Designing a minibinder for a DUF86 domain-containing protein

The target is a DUF86 domain-containing protein from Cyanophyceae.

Target sequence: MEIEIQKYLYDVQQACELISEFIAGQSFESYRTNPLLSSAVERQFITIGEALNQAIKRSPDLSQQIADARKIVDFRNLLTHSYGAISDAVVWDIIQTSLPRLTADVDQLMGSNL

Starting binder sequence: SKEEKIRELEKELVDLAEQLAIMQDSEKDKKKAKKILKKLKKQYKEGDIDVLKTIEELIKLADMAGIKTAREYLKEKAELVKQ

The predicted pose of the binder on its target:
Amino acid sequence: MEIEIQKYLYDVQQACELISEFIAGQSFESYRTNPLLSSAVERQFITIGEALNQAIKRSPDLSQQIADARKIVDFRNLLTHSYGAISDAVVWDIIQTSLPRLTADVDQLMGSNL
Amino acid sequence: SKEEKIRELEKELVDLAEQLAIMQDSEKDKKKAKKILKKLKKQYKEGDIDVLKTIEELIKLADMAGIKTAREYLKEKAELVKQ
């Protein structure tokens, strides 16, 4: 695996871990009523989307190995182009559904180089 | 005020419609969601949003995208609006 792709996937891996730590013990209700938490999570998703986009540009086959890659990249585009409020419900759904799969896919890709 | 809260809800519905349009899996569904979004943006600019009807349309979009938390949130908001 190319070194730059490894760096992008490492950035994704670290951001996923941070989101997991940020939301630990939180519910949707506690998440949507805490703008400091929601802002921190959104920032990490922007990082994830940028890093995924760069990794896939260098190796398009990664889009097949990371199940939700397109959804997450599109979500990042939403976050960078929207100046208004983003729905906490959409973010929470991504945390609950796509984040675990992304974490597992990236861990497998990074672990296969050991 | 109540009027400010209603206006904030209307803006939130427009923002959510845009998010749901982006999150659709197929181009057919994206086109459908974008038509709803265009109509809703016009209604918002003109002050003509039917909040309950809009919430019902967005529940359908959330179902199409498979976004369960957004659907549950919208159902909760619909009940509050009815009261």

All structures here are models, and the binding effects are computed from them rather than measured.

What does M23F+A70Y+Y73L do to the starting binder? Predicted binding is much weaker. Originally, M23 in the binder's first helix rests against target K71 and I94. In its fourth helix, the A70 backbone hydrogen-bonds to target D93, and Y73 lies against target F28, R32 and A89. The variant cannot be placed reliably on the target. The new rings may crowd the interface, but no single replacement can be blamed, and the starting design stays.

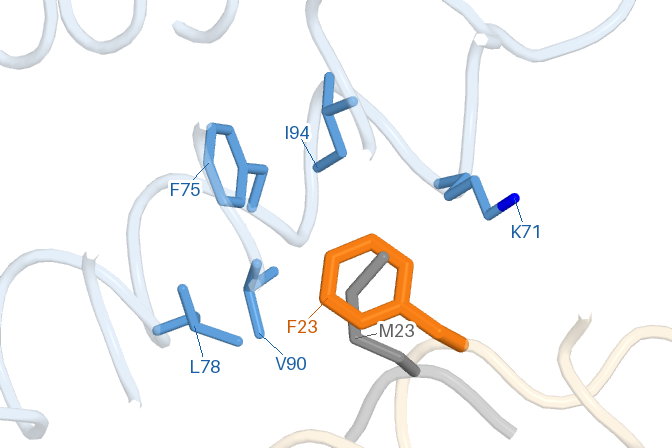
M23F near target K71, F75, L78, V90 and I94, with the old side chain gray, the new one orange and target residues blue. Each close-up shows one of several predicted models, with close polar atoms joined by dashes; the description keeps to bonds found in a majority of the models.

How does M23E+I67R+T69R fare? It is predicted to bind far more weakly and is dropped. Beforehand, the binder's loop residue I67 touches target D93, while T69 in the fourth helix hydrogen-bonds to D93 and sits against target F28, A89 and W92. No dependable model of the new complex emerges. Charges at binder positions 23 and 69 may suit their partly nonpolar surroundings poorly, though this step cannot separate the three effects.

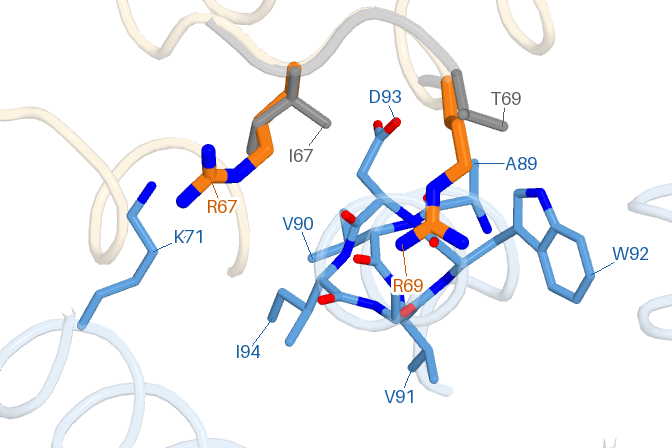
T69R and I67R, laid onto the earlier design's pose, near target A89, V90, W92, D93 and I94.

What follows from K11F, in the first helix? The replacement is computed to be unfavorable, so lysine stays. Binder K11 has no consistent contact with the target, and with phenylalanine the binding arrangement becomes uncertain. The contacts do not explain the loss.

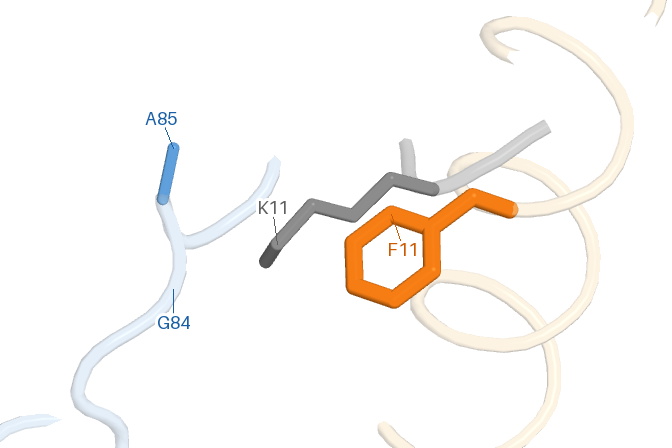
K11F with target G84 and A85.

And L16K, farther along that helix? Predicted binding is weaker, leaving the starting design in place. Binder L16 only grazes target S87 and V90, and the lysine variant has no trustworthy placement. A charge may be less welcome than a nonpolar group at this edge of the interface.

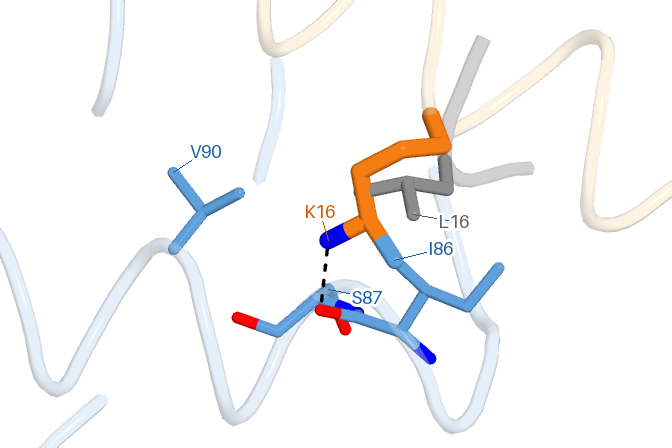
L16K beside target I86, S87 and V90.

What is the effect of D15S, also in the first helix? The variant is predicted to bind much more tightly and becomes the best design so far. Binder D15 only brushes target G84, whereas serine settles against G84 and hydrogen-bonds to target S82 and the A85 backbone. Elsewhere, binder M23 gains contact with target V90, although binder D25 comes near the similarly charged target D68. The gain plausibly comes from a short polar side chain fastening the helix to this target loop.

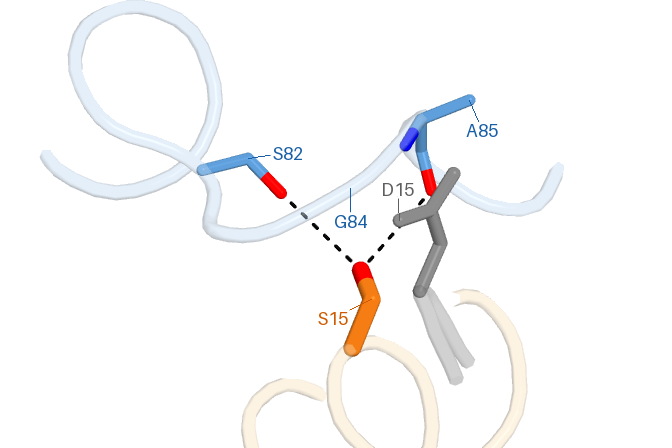
D15S with target S82, G84 and A85.

What happens with Y73F in the fourth helix? Predicted binding is about the same, and tyrosine is retained. In the best design so far, binder Y73 leans on target A89, and phenylalanine does likewise. The hydroxyl group that distinguishes them appears to add little.

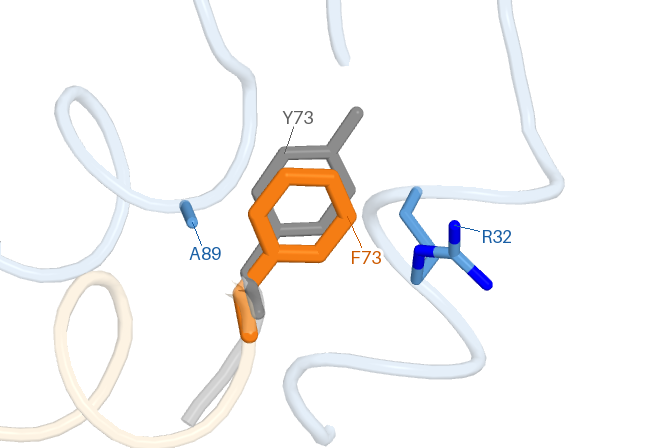
Y73F near target R32 and A89.

How does I67L, in the loop before the fourth helix, compare? It is computed to be favorable and is carried forward with S15. Both isomers touch target D93, and binder M23 loses its contact with target V90, so the contacts offer no clear reason for the improvement.

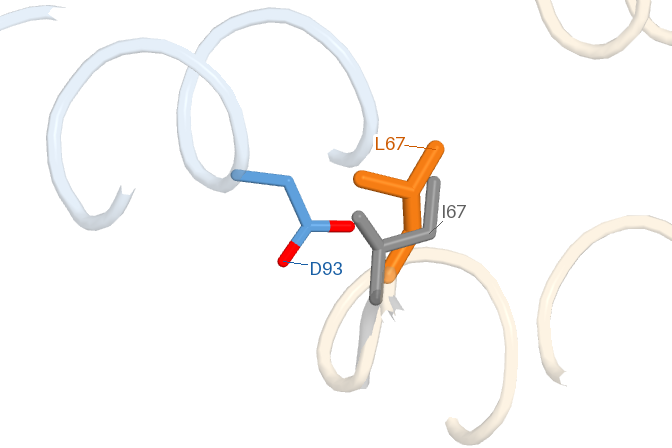
I67L beside target D93.

What comes of Q19M+I22F+Q24M, in the first helix and the loop after it? Predicted binding is weaker, and the set is discarded. Binder Q19 lies against target L78, I86 and V90 and hydrogen-bonds to the backbone of target A85 and S87. Methionine touches more of the target but loses those bonds. Phenylalanine at binder position 22 adds target K71 and F75 to isoleucine's contacts with D74 and L78, while position 24 skims K71 either way. Extra packing may fail to repay the lost hydrogen bonds, though the replacements are not tested separately.

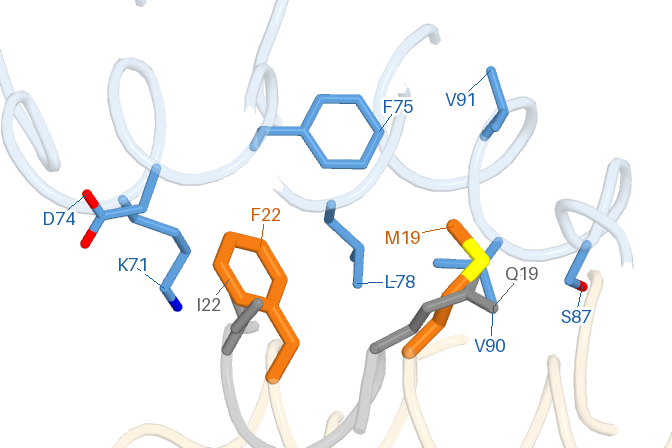
Q19M and I22F among target K71, D74, F75, L78, S87 and V90.

Where does S15D+L16I+I22V, all in the first helix, lead? This variant is predicted to bind more tightly and is now the best design so far. The restored binder D15 keeps serine's hydrogen bond to the target A85 backbone and rests on G84. Binder I16 touches target S87 more lightly than leucine does, and V22 adds target F75 to the contacts with D74 and L78. No replacement earns the credit alone. Since aspartate now makes a bond it lacks in the starting design, reaching the target loop may matter more than which of the two residues does it.

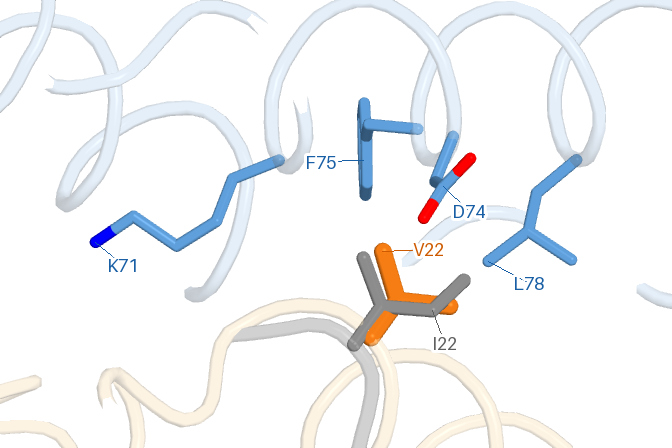
I22V with target K71, D74, F75 and L78.

What does T69I change? Computed binding is essentially level, so threonine stays. Isoleucine at binder position 69 keeps the contacts with target F28, A89 and W92, along with the backbone hydrogen bond to target D93. It trades threonine's side-chain bond to D93 for simple contact, suggesting that this bond is dispensable or that the larger nonpolar group compensates.

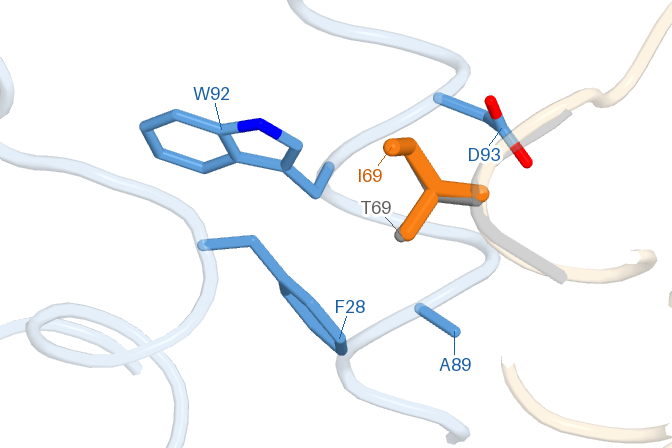
T69I among target F28, A89, W92 and D93.

How does the binder respond to Q19I? Predicted binding is much weaker, and glutamine is kept. Isoleucine still meets target L78, I86 and V90, but it loses contact with F75 and cannot hydrogen-bond to the backbone of A85 and S87. Together with the methionine variant, this single replacement suggests that the site needs glutamine's polar tip. Covering backbone groups without giving them a hydrogen-bond partner is generally costly.

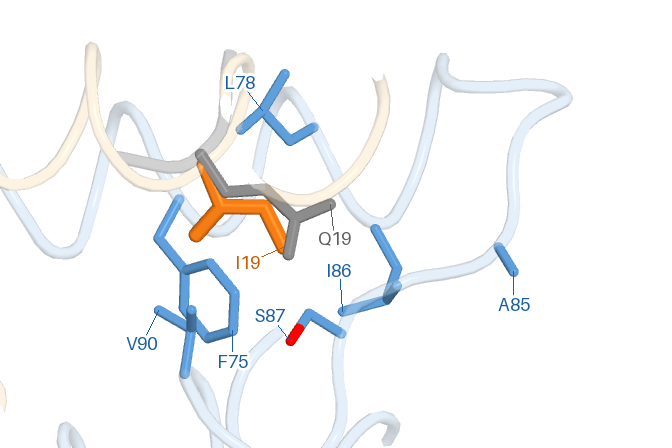
Q19I with target F75, L78, A85, I86, S87 and V90.

What about V22K+L67A+A70L? The combination is computed to be strongly unfavorable and is set aside. Binder K22 retains only target L78 of valine's partners, giving up D74 and F75. Binder A67 still touches target D93, and L70 keeps its backbone bond to D93 while reaching target A89 and V90. Meanwhile, binder D15 loses its bond to target A85, and binder Q19 and M23 lose target F75 and K71, respectively. The first helix may be dislodged by the lysine, the added bulk at position 70, or both.

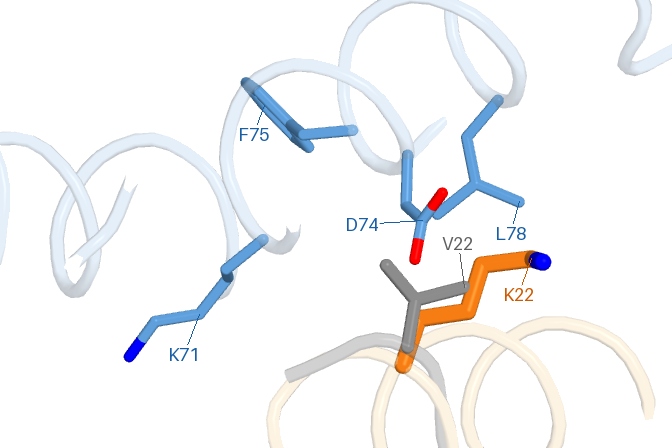
V22K near target K71, D74, F75 and L78.

What is the result of L20R in the first helix? The variant is predicted to bind far more weakly, so leucine remains. Either side chain makes only glancing contact with target V90. With arginine, however, binder D15 loses its hold on target G84 and A85, and binder Q19 loses target F75, even as binder A70 gains target A89. A long, charged residue here probably disturbs how the helix sits, which would let a position with little direct contact matter greatly.

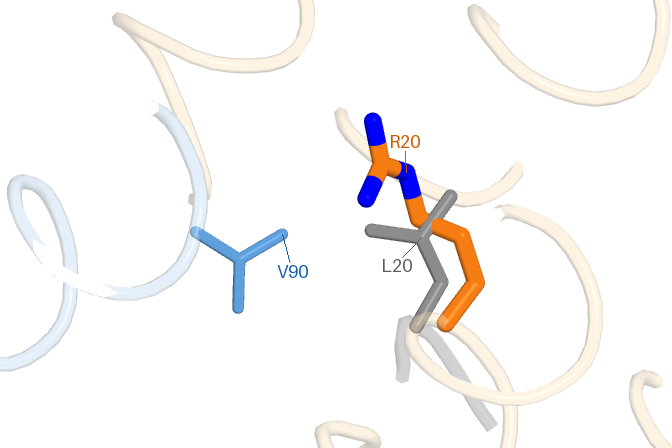
L20R beside target V90.

How does L20E+L67V+K68E turn out? Predicted binding is much weaker, and none of the three is adopted. Binder E20 loses leucine's faint contact with target V90. Binder V67 still touches target D93, and E68, at the start of the fourth helix, keeps lysine's backbone bond to it. These small shifts hardly explain so large a loss. Negative charge near D93, or a charge replacing binder L20, could be responsible.

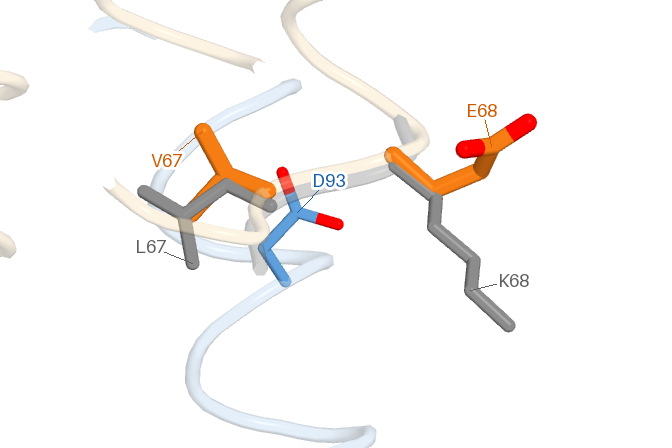
L67V and K68E with target D93.

What does L67A do by itself? It leaves predicted binding about unchanged, and the best design so far keeps leucine. Alanine still touches target D93, while contacts along the binder's first helix rearrange, including the loss of binder Q19's contact with target F75. That contact therefore seems expendable, and the earlier result for V22K+L67A+A70L is unlikely to come from L67A alone.

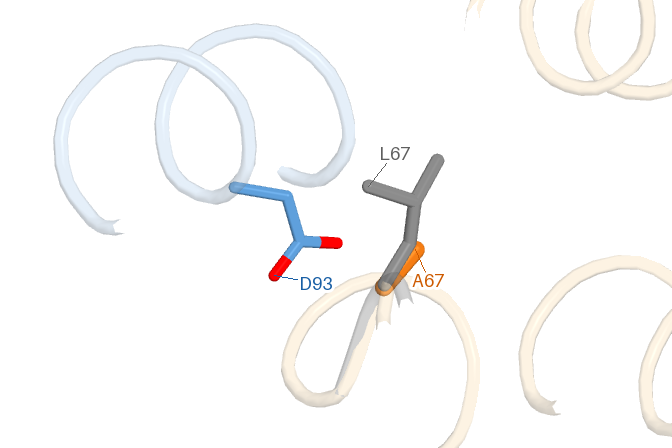
L67A next to target D93.

And L67E at the same loop position? This replacement is computed to be highly unfavorable and is not kept. Glutamate touches target D93 as leucine does, but brings a negative charge close to that of the aspartate. Because alanine is tolerated here, repulsion is a likelier cause than the loss of leucine's bulk.

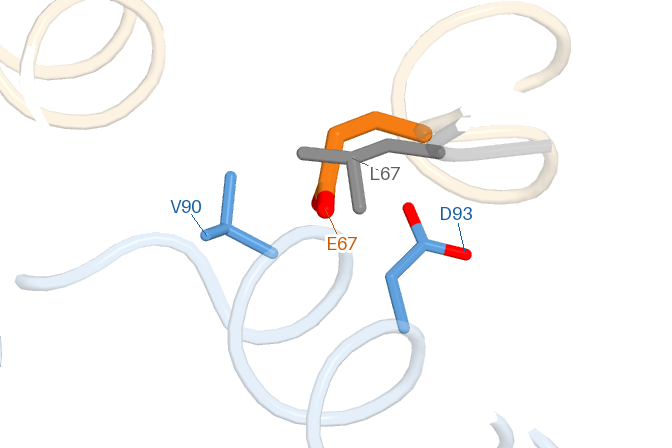
L67E with target V90 and D93.

What does the neighboring loop replacement G66N bring? Predicted binding is much the same, so glycine stays. Both binder residues only just reach target T97, consistent with a peripheral position that has room for a modest polar side chain.

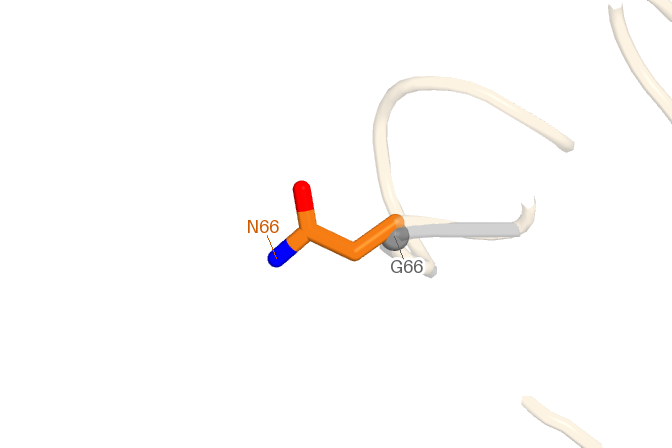
G66N, with no target residue close enough to be drawn.

The best design overall comes from the S15D+L16I+I22V step and is predicted to bind much more tightly than the starting binder. With position 15 back to aspartate, its net difference from the start is L16I+I22V+I67L.

Final binder sequence: SKEEKIRELEKELVDIAEQLAVMQDSEKDKKKAKKILKKLKKQYKEGDIDVLKTIEELIKLADMAGLKTAREYLKEKAELVKQ

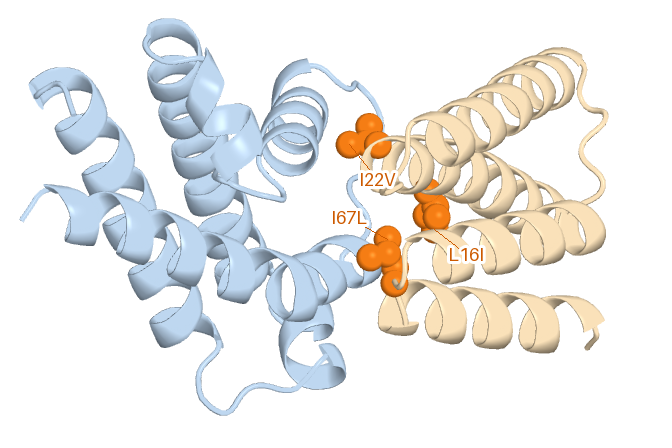
The whole final complex, with the target pale blue, the binder pale orange and the side chains that differ from the start as orange spheres.

The predictions favor a binder that holds this target in two places. Along the binder's first helix, they favor glutamine at position 19, which lies among target F75, L78, I86 and V90 while hydrogen-bonding to the backbone of A85 and S87. Position 15 suits a short polar residue, serine or aspartate, provided it reaches the target A85 backbone. The best design surrounds these with binder E18 on target L78, a compact V22 on target D74, F75 and L78, and M23 on target K71 and I94. Just past the helix, binder D25 forms a salt bridge with target K71, though it also lies near target D68.

The second hold centers on target D93, which hydrogen-bonds to the backbone of binder residues 68 to 70 at the start of the fourth helix. Threonine or isoleucine at binder position 69 covers target F28, A89 and W92, tyrosine or phenylalanine at 73 covers target A89, and leucine or alanine serves at 67. The predictions argue against a negative charge beside target D93, a nonpolar substitute for binder Q19, charged residues at binder positions 16 and 20, and phenylalanine at 11. Large aromatic or charged residues at 22 and 23, and added bulk at 70, also look risky, although that evidence comes only from combined replacements.